Scientist: What is the target, and what are we starting from?

Colleague: It is cytochrome c from Geoanaerobacter pelophilus, possibly one domain of a longer protein. Cytochromes c are small heme proteins that carry electrons. The binder is a helical minibinder of 88 residues.

Scientist: Here are the two starting sequences.

Target, cytochrome c: MLNNATIGTAADTVSIERGKVLFESTKLGKSGKSCATCHPGGKKLEWAGTFDDEKLEEITNRCIQKALQGQPLKEGSDDLKSLTMYLKTFAGPN
Binder, starting design: SPEMDMKRYIREGRALVKAVEAYVARPNLRAGDIRENIRKVKKRMNPLAYLVMVKAKQIPEELIDEALEVLRELNRLLSILKEKLAQA

Here is the predicted structure of the unmutated complex.
Amino acid sequence: MLNNATIGTAADTVSIERGKVLFESTKLGKSGKSCATCHPGGKKLEWAGTFDDEKLEEITNRCIQKALQGQPLKEGSDDLKSLTMYLKTFAGPN
Amino acid sequence: SPEMDMKRYIREGRALVKAVEAYVARPNLRAGDIRENIRKVKKRMNPLAYLVMVKAKQIPEELIDEALEVLRELNRLLSILKEKLAQA
């Protein structure tokens, strides 16, 4: 404890990198799959930007529950915001 | 079924493409009408995008390709409508 003062605060930051970690994680559900398993390279996510942020978060959680057999990420959480931010990197402008 | 929904949404999306193409070719477009057309285009893009993103495994790949084509056309028209709105 003494020599390794808590330094990192990155976990409190919404970021694309945090979203990428979640996108590739097999730990979001019980299926052994990740978002990247079904969407390698962002395939089928090209139009994620058509939704406002609230709707995209809802869709994302539905996919976590149904495809990954996981629990939804908390509404408004940094994890959910980071994941949807990363999803939008595969999308075009809207 | 997702496949039947996709067929319907493709048909409706193509009809909207034709209607909006005709609309943007008209002179003297009013801002209120332009905003309504933007709303209609976004409303039709959402179900297509949803099925492509969420239900693709239940939909033949050729219908996915058709839906992507319709989405590209609707997005192009959306950009034109936004440009027209800025000029109105």

What does the site look like?

Colleague: On the target, a loop runs through Lys44, Leu45, Glu46 and Trp47, with Phe51 close by. Helical residues Ala48, Thr50, Ile59 and Arg62 lie alongside, and Pro93 and Asn94 sit near the chain's end. So the surface mixes exposed aromatics with positive charge. The binder covers it with its second and third helices. Met45, Leu71, Arg72 and Asn75 surround the target's Trp47, Ala49 and Met53 reach Phe51, Tyr50 meets Ile59 and Arg62, and Glu61 forms a salt bridge with Lys44. Nothing here has been measured: the structures are models, and so is every verdict on binding.

Scientist: The first round pairs Tyr50→Phe on helix 2 with Leu68→Ile on helix 3. What happens?

Colleague: Computed binding goes down, so the template stays as it was. Tyr50 touches the target's Ile59 and hydrogen-bonds to Arg62. Phe50 still rests against both but, without a hydroxyl, loses that bond. Leu68 only grazes Trp47, and Ile68 has no lasting contact. The lost hydrogen bond may contribute, but the pair can't be separated here.

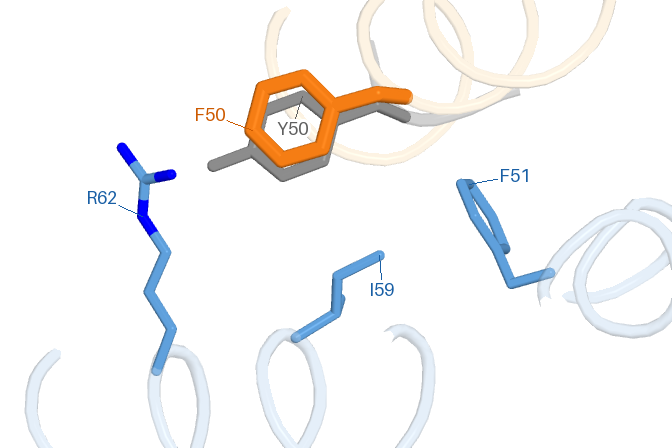
Close-up of Tyr50→Phe with the target's Phe51, Ile59 and Arg62; the old side chain is gray, the new one orange and the target's residues blue. These views use one predicted model apiece and draw its polar contacts as dashes; the text goes by what most predictions agree on, which may be fewer bonds.

Scientist: Next is Asn46→Lys, alone, on helix 2.

Colleague: It is predicted to be advantageous, and Lys46 joins the template. Asn46 lies against the target's Phe51; Lys46 keeps that contact and adds Thr50. The likely reason is size: a longer side chain can cover more of the surface.

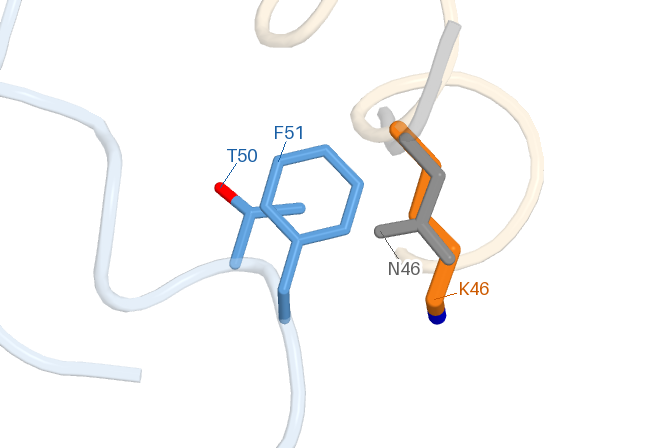
Close-up of Asn46→Lys with the target's Thr50 and Phe51.

Scientist: With Lys46 in place, how does Met45→Lys do next door?

Colleague: It is computed to be strongly unfavorable, and the template keeps Met45. The methionine sits on the target's Trp47, whereas Lys45 moves to Thr50. Met53 picks up Trp47 but lets go of Leu45, Lys46 loses Phe51, and Val52 loses Lys44. Swapping a greasy side chain for a charged one probably weakens the cover over the tryptophan.

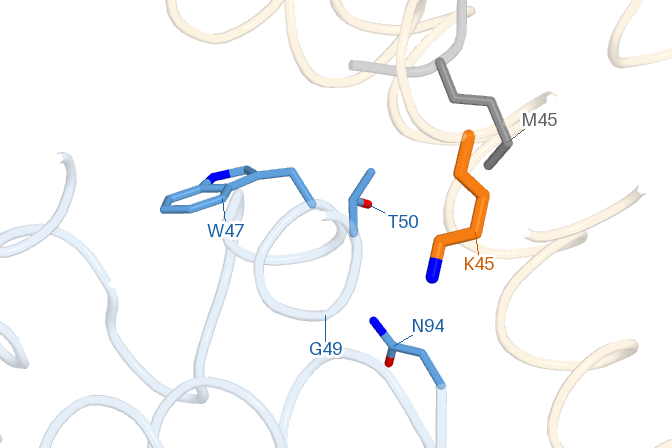
Close-up of Met45→Lys with the target's Trp47, Gly49, Thr50 and Asn94.

Scientist: What if Met45→Lys comes together with Leu68→Gln?

Colleague: The double mutant is predicted to bind far more weakly, so neither mutation is kept. In the template, Met45 covers the target's Trp47 and Leu68 brushes it. For the variant, the model finds no placement it trusts, so there are no new contacts to read. Both changes make the surroundings of Trp47 more polar, which may be part of the trouble.

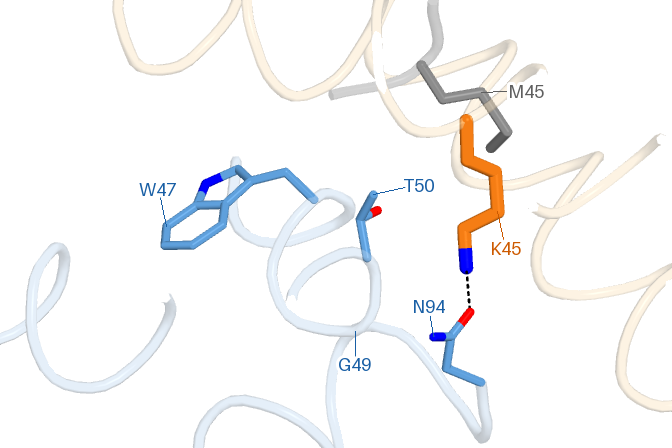
Close-up of Met45→Lys with the target's Trp47, Gly49, Thr50 and Asn94.

Scientist: Then Leu68→Ile by itself, a change of shape more than of chemistry?

Colleague: Computed binding goes down again, and Leu68 stays. Both side chains make only light contact with the target's Trp47, so the contacts don't explain the drop. It does show that this mutation is predicted to be damaging without any change at Tyr50.

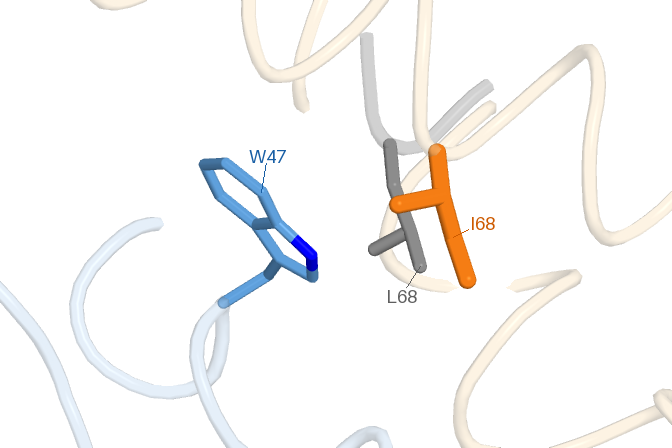
Close-up of Leu68→Ile with the target's Trp47.

Scientist: The next round joins Met45→Gln to Lys55→Arg, both on helix 2.

Colleague: That pair is predicted to be severely damaging, and the template is unchanged. Met45 gives up its place on the target's Trp47, while Lys55 starts out near Arg62, positive facing positive. Arginine keeps that charge, so it offers no obvious relief. The variant's binding mode is too uncertain to show what replaces the old contacts.

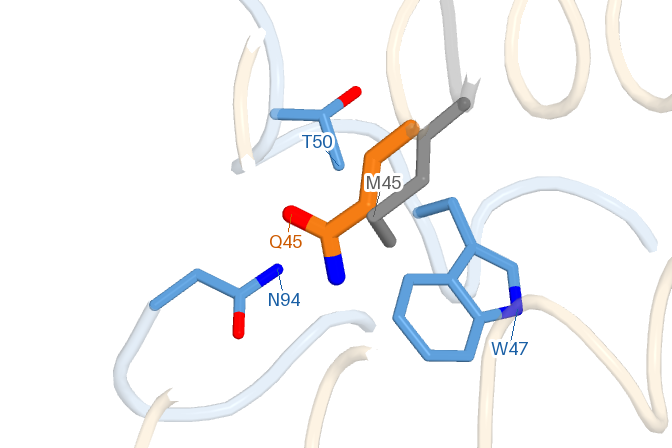
Close-up of Met45→Gln with the target's Trp47, Thr50 and Asn94.

Scientist: On helix 3, does Arg72→Tyr help by putting an aromatic ring near Trp47?

Colleague: No, it is predicted to bind far more weakly, and Arg72 remains. The arginine lies along the target's Trp47; Tyr72 can't be placed reliably. One possible reason is the lost positive charge, since the target's Glu46 is close by, but the contacts don't prove it.

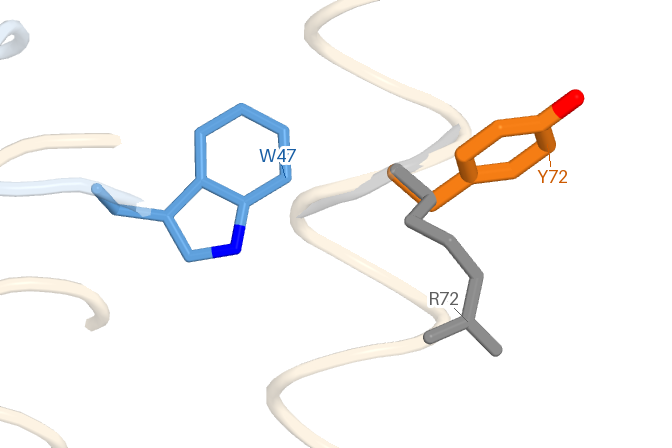
Close-up of Arg72→Tyr, laid onto the earlier design's pose, with the target's Trp47.

Scientist: And two larger aromatics at once, Val54→Phe on helix 2 and Leu71→Tyr on helix 3?

Colleague: Computed binding falls sharply, and both old residues stay. Val54 lightly touches the target's Ile59 and Cys63, and Leu71 sits against Trp47. No dependable arrangement emerges for the replacements. Extra bulk in a close-fitting interface is a plausible cause, though this round can't say which mutation matters more.

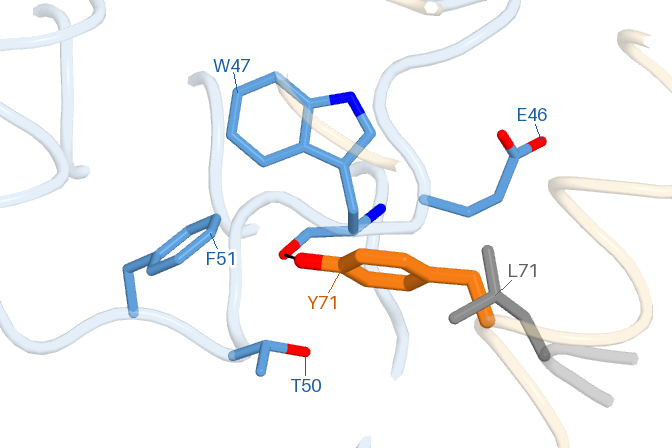
Close-up of Leu71→Tyr with the target's Glu46, Trp47, Thr50 and Phe51.

Scientist: Met45→Lys returns, this time with Lys55→Arg. Does the partner change anything?

Colleague: The pair is computed to be highly unfavorable, so the template still has Met45 and Lys55. Here the binder shifts on the target. Lys45 reaches Thr50 and hydrogen-bonds to Asn94, but Lys46 loses Phe51, Tyr50 loses Ile59 and Val52 loses Lys44. The new polar contact apparently doesn't repay those losses.

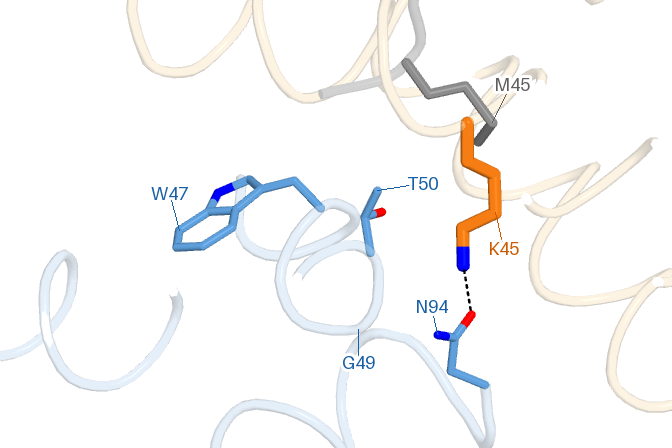
Close-up of Met45→Lys with the target's Trp47, Gly49, Thr50 and Asn94.

Scientist: Ala56→Glu, in the loop after helix 2, would face the target's Lys44. Does opposite charge pay?

Colleague: Not in the prediction: binding is modelled as far weaker, and Ala56 stays. Glu56 does form a salt bridge with the target's Lys44, which the alanine only touches. Meanwhile Lys46 loses Phe51 and Met53 loses Leu45. Glu61 already pairs with that lysine, so a second acid may add little while its bulk disturbs the fit.

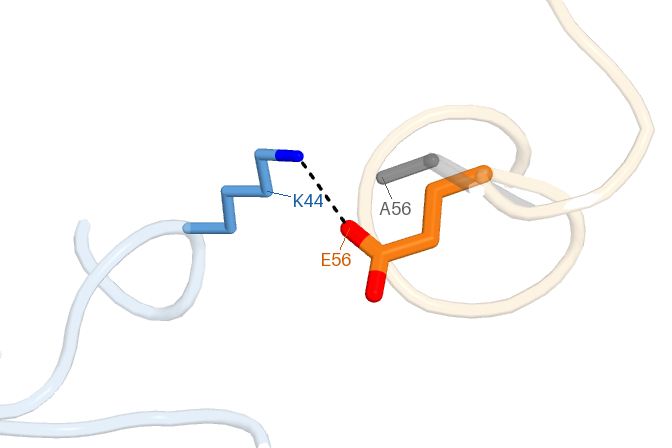
Close-up of Ala56→Glu with the target's Lys44.

Scientist: Now two acids together, Lys43→Glu on helix 2 and Leu68→Glu on helix 3.

Colleague: This pair is predicted to bind more tightly, and both mutations enter the template. Residue 43 has no lasting contact before or after. Glu68 trades Leu68's light touch on the target's Trp47 for a spot near Glu46, where like charges should repel. Asn75 gains a hydrogen bond to Asn94. The contacts explain the gain only partly, and the two mutations aren't separated.

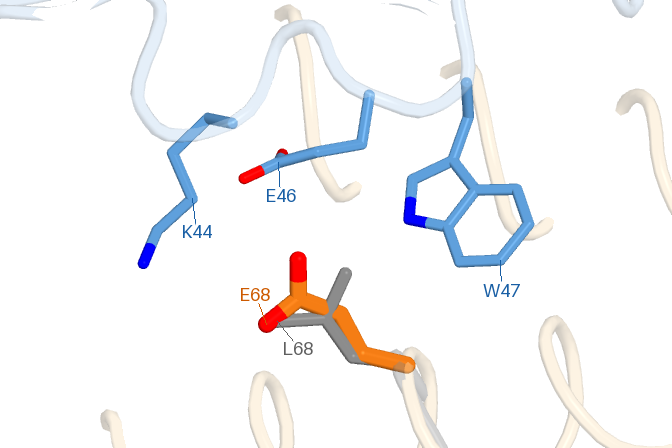
Close-up of Leu68→Glu with the target's Lys44, Glu46 and Trp47.

Scientist: On that template, what do Arg72→Leu and Leu78→Asn do, both on helix 3?

Colleague: They are predicted to be badly damaging together, and neither is adopted. Leu72 still covers the target's Trp47, as Arg72 does, so that contact alone isn't enough. Asn78 loses Leu78's hold on Asn94, and Asn75 loses its hydrogen bond there. The lost arginine charge may matter too, but the pair leaves that open.

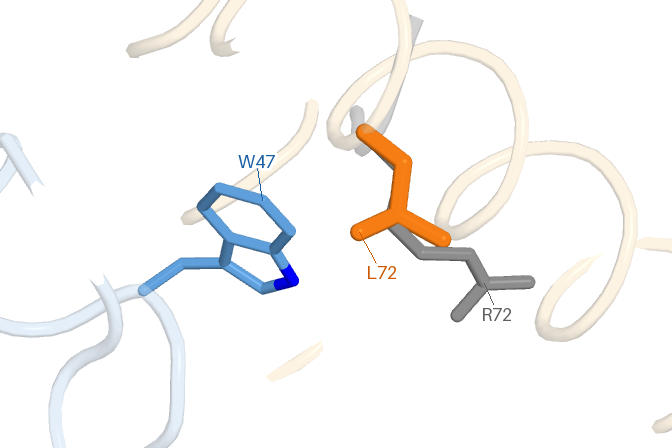
Close-up of Arg72→Leu with the target's Trp47.

Scientist: Met45→Lys once more, now with Gly32→Ala, which is on helix 2 as well.

Colleague: This time computed binding goes up, and the template takes both mutations. Lys45 again leaves the target's Trp47 for Thr50, but Val52 now touches Trp47 and Glu68 both contacts it and hydrogen-bonds to it. Met53 loses Leu45, while Arg72 and Asn75 loosen from Trp47. Ala32 touches nothing on the target; alanine generally suits a helix better than glycine, so it may steady the binder. Whether Ala32 or the acids already present make Lys45 acceptable isn't resolved.

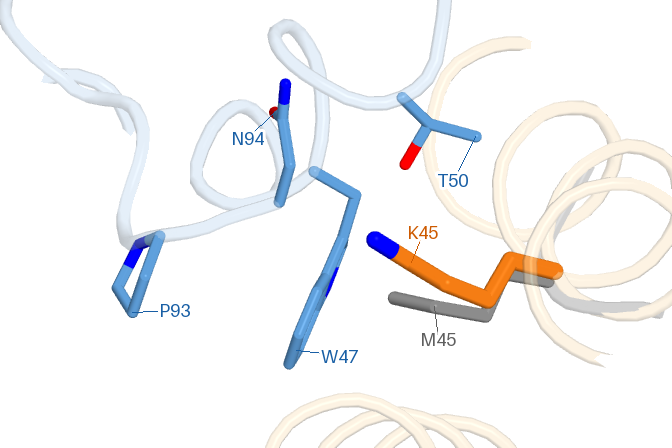
Close-up of Met45→Lys with the target's Trp47, Thr50, Pro93 and Asn94.

Scientist: Can Lys45→His and Val54→Met, both on helix 2, improve on that?

Colleague: They are predicted to bind far more weakly, so Lys45 and Val54 stay. On paper the contacts look richer: His45 adds a hydrogen bond to the target's Thr50, and Met54 presses on Ile59, Arg62 and Cys63. However, Glu61 loses its salt bridge with Lys44, which may be part of the cost.

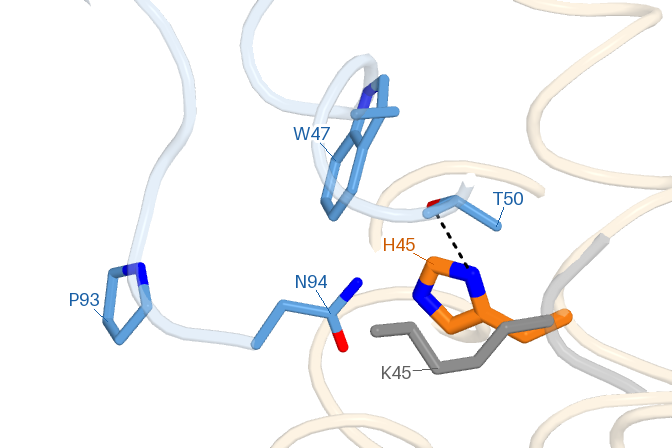
Close-up of Lys45→His with the target's Trp47, Thr50, Pro93 and Asn94.

Scientist: What about Val52→Ala on helix 2 with Arg72→Pro on helix 3?

Colleague: Computed binding drops steeply, and the template doesn't change. Val52 touches the target's Lys44 and Trp47; Ala52 only skims Lys44. Pro72 does sit on Trp47, yet Tyr50 loses its hydrogen bond to Arg62 and Lys45 loses Thr50. Proline tends to disrupt helices, a likely contributor, but the smaller side chain at 52 could also count.

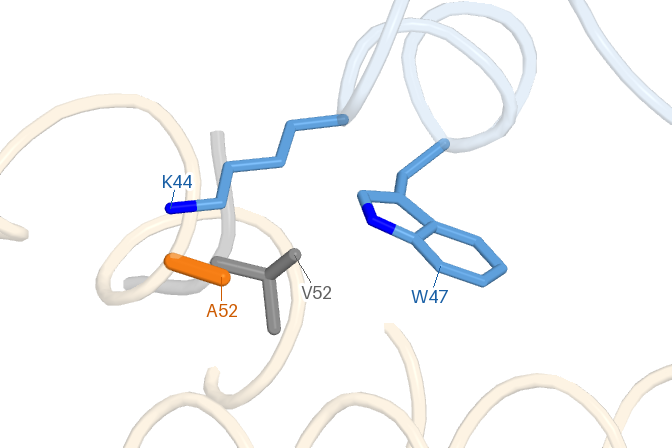
Close-up of Val52→Ala with the target's Lys44 and Trp47.

Scientist: Leu71→Phe, alone on helix 3, would keep a greasy side chain against Trp47.

Colleague: Even so, it is predicted to be very damaging, and Leu71 is retained. Phe71 stays against the target's Trp47, but its neighbors rearrange: Glu68 loses its hydrogen bond to Trp47, and Lys45 swaps Thr50 for a hydrogen bond to Asn94. The ring's larger size is the simplest explanation.

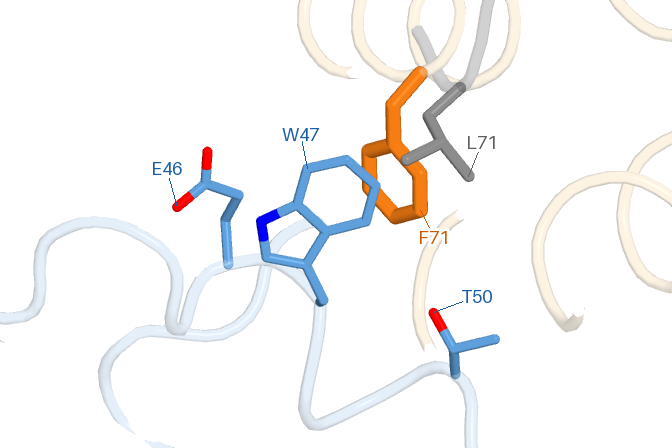
Close-up of Leu71→Phe with the target's Glu46, Trp47 and Thr50.

Scientist: Back on helix 2, how do Lys45→Glu and Ala49→Ser fare together?

Colleague: The pair is computed to be very unfavorable, and the template holds. Lys45 touches the target's Thr50, and Ala49 fits against Thr50 and Phe51. With both replaced, the model no longer commits to a binding mode. Reversing the charge at 45 and adding polarity at 49 are both suspects, and nothing separates them.

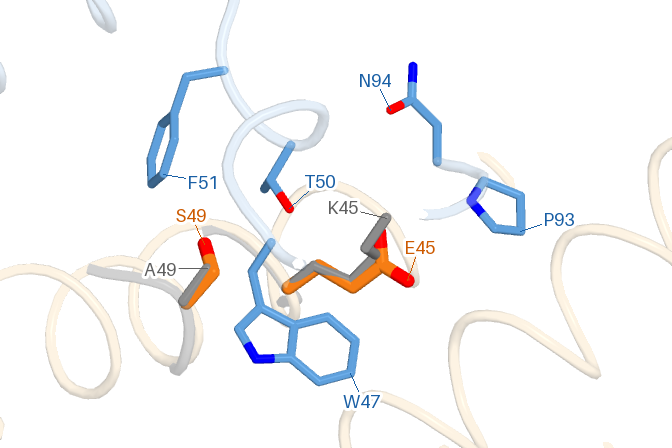
Close-up of Lys45→Glu and Ala49→Ser, laid onto the earlier design's pose, with the target's Trp47, Thr50, Phe51, Pro93 and Asn94.

Scientist: And Ala49→Arg with Asn75→Asp on helix 3?

Colleague: Binding is predicted to be much weaker, so both are dropped. Ala49 lies against the target's Thr50 and Phe51, and Asn75 lightly meets Trp47, Pro93 and Asn94. The variant's position is unclear. A long, charged arginine probably fits poorly where a small alanine sat, though Asp75 may share the blame.

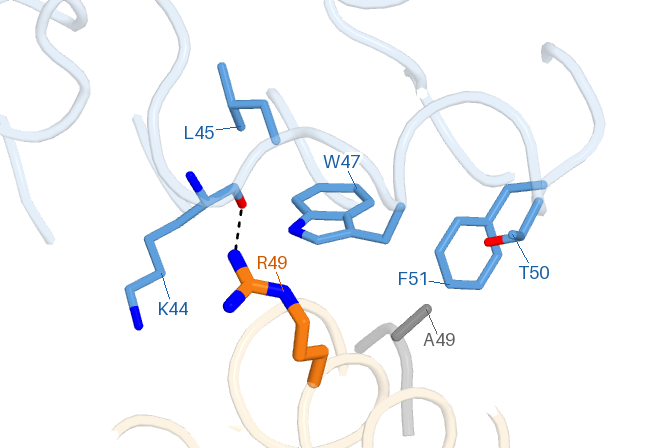
Close-up of Ala49→Arg with the target's Lys44, Leu45, Trp47, Thr50 and Phe51.

Scientist: Which design comes out on top, then?

Colleague: The template carrying Gly32→Ala, Lys43→Glu, Met45→Lys, Asn46→Lys and Leu68→Glu. It is predicted to bind far more tightly than the starting design, and its modelled interface is confident.

Binder, best design: SPEMDMKRYIREGRALVKAVEAYVARPNLRAADIRENIRKVKERKKPLAYLVMVKAKQIPEELIDEAEEVLRELNRLLSILKEKLAQA

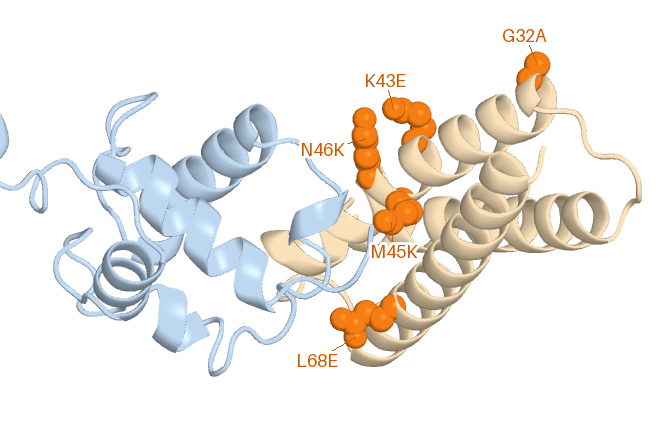
The whole final complex, with the target pale blue, the binder pale orange and the side chains that differ from the start shown as orange spheres.

Scientist: So what does this target want from a binder?

Colleague: The predictions favor a close, mostly greasy fit around the target's Trp47 and Phe51, edged with well-placed charge. Leucine suits 71: phenylalanine alone is damaging there, and tyrosine fails as part of a pair. Alanine suits 49, where serine and arginine both fail, though only in pairs. Valine at 52 and 54 also looks worth keeping, with the same caveat.

At 46, a long lysine over Thr50 and Phe51 is the clearest single gain. At 45, context rules: lysine is damaging in three earlier settings and favorable only alongside Ala32, with Glu43 and Glu68 already present. At 68, isoleucine is worse than leucine, while glutamate gains only together with Glu43.

Keep Arg72, since tyrosine alone is damaging and leucine and proline fail in pairs. Keep Tyr50 for its hydrogen bond to Arg62, although its value is never isolated. Glu61 already answers the target's Lys44, so leave Ala56 small; a second acid there is predicted to hurt. Above all, avoid judging a mutation by one new contact: several that gain a salt bridge or hydrogen bond are still predicted to bind more weakly.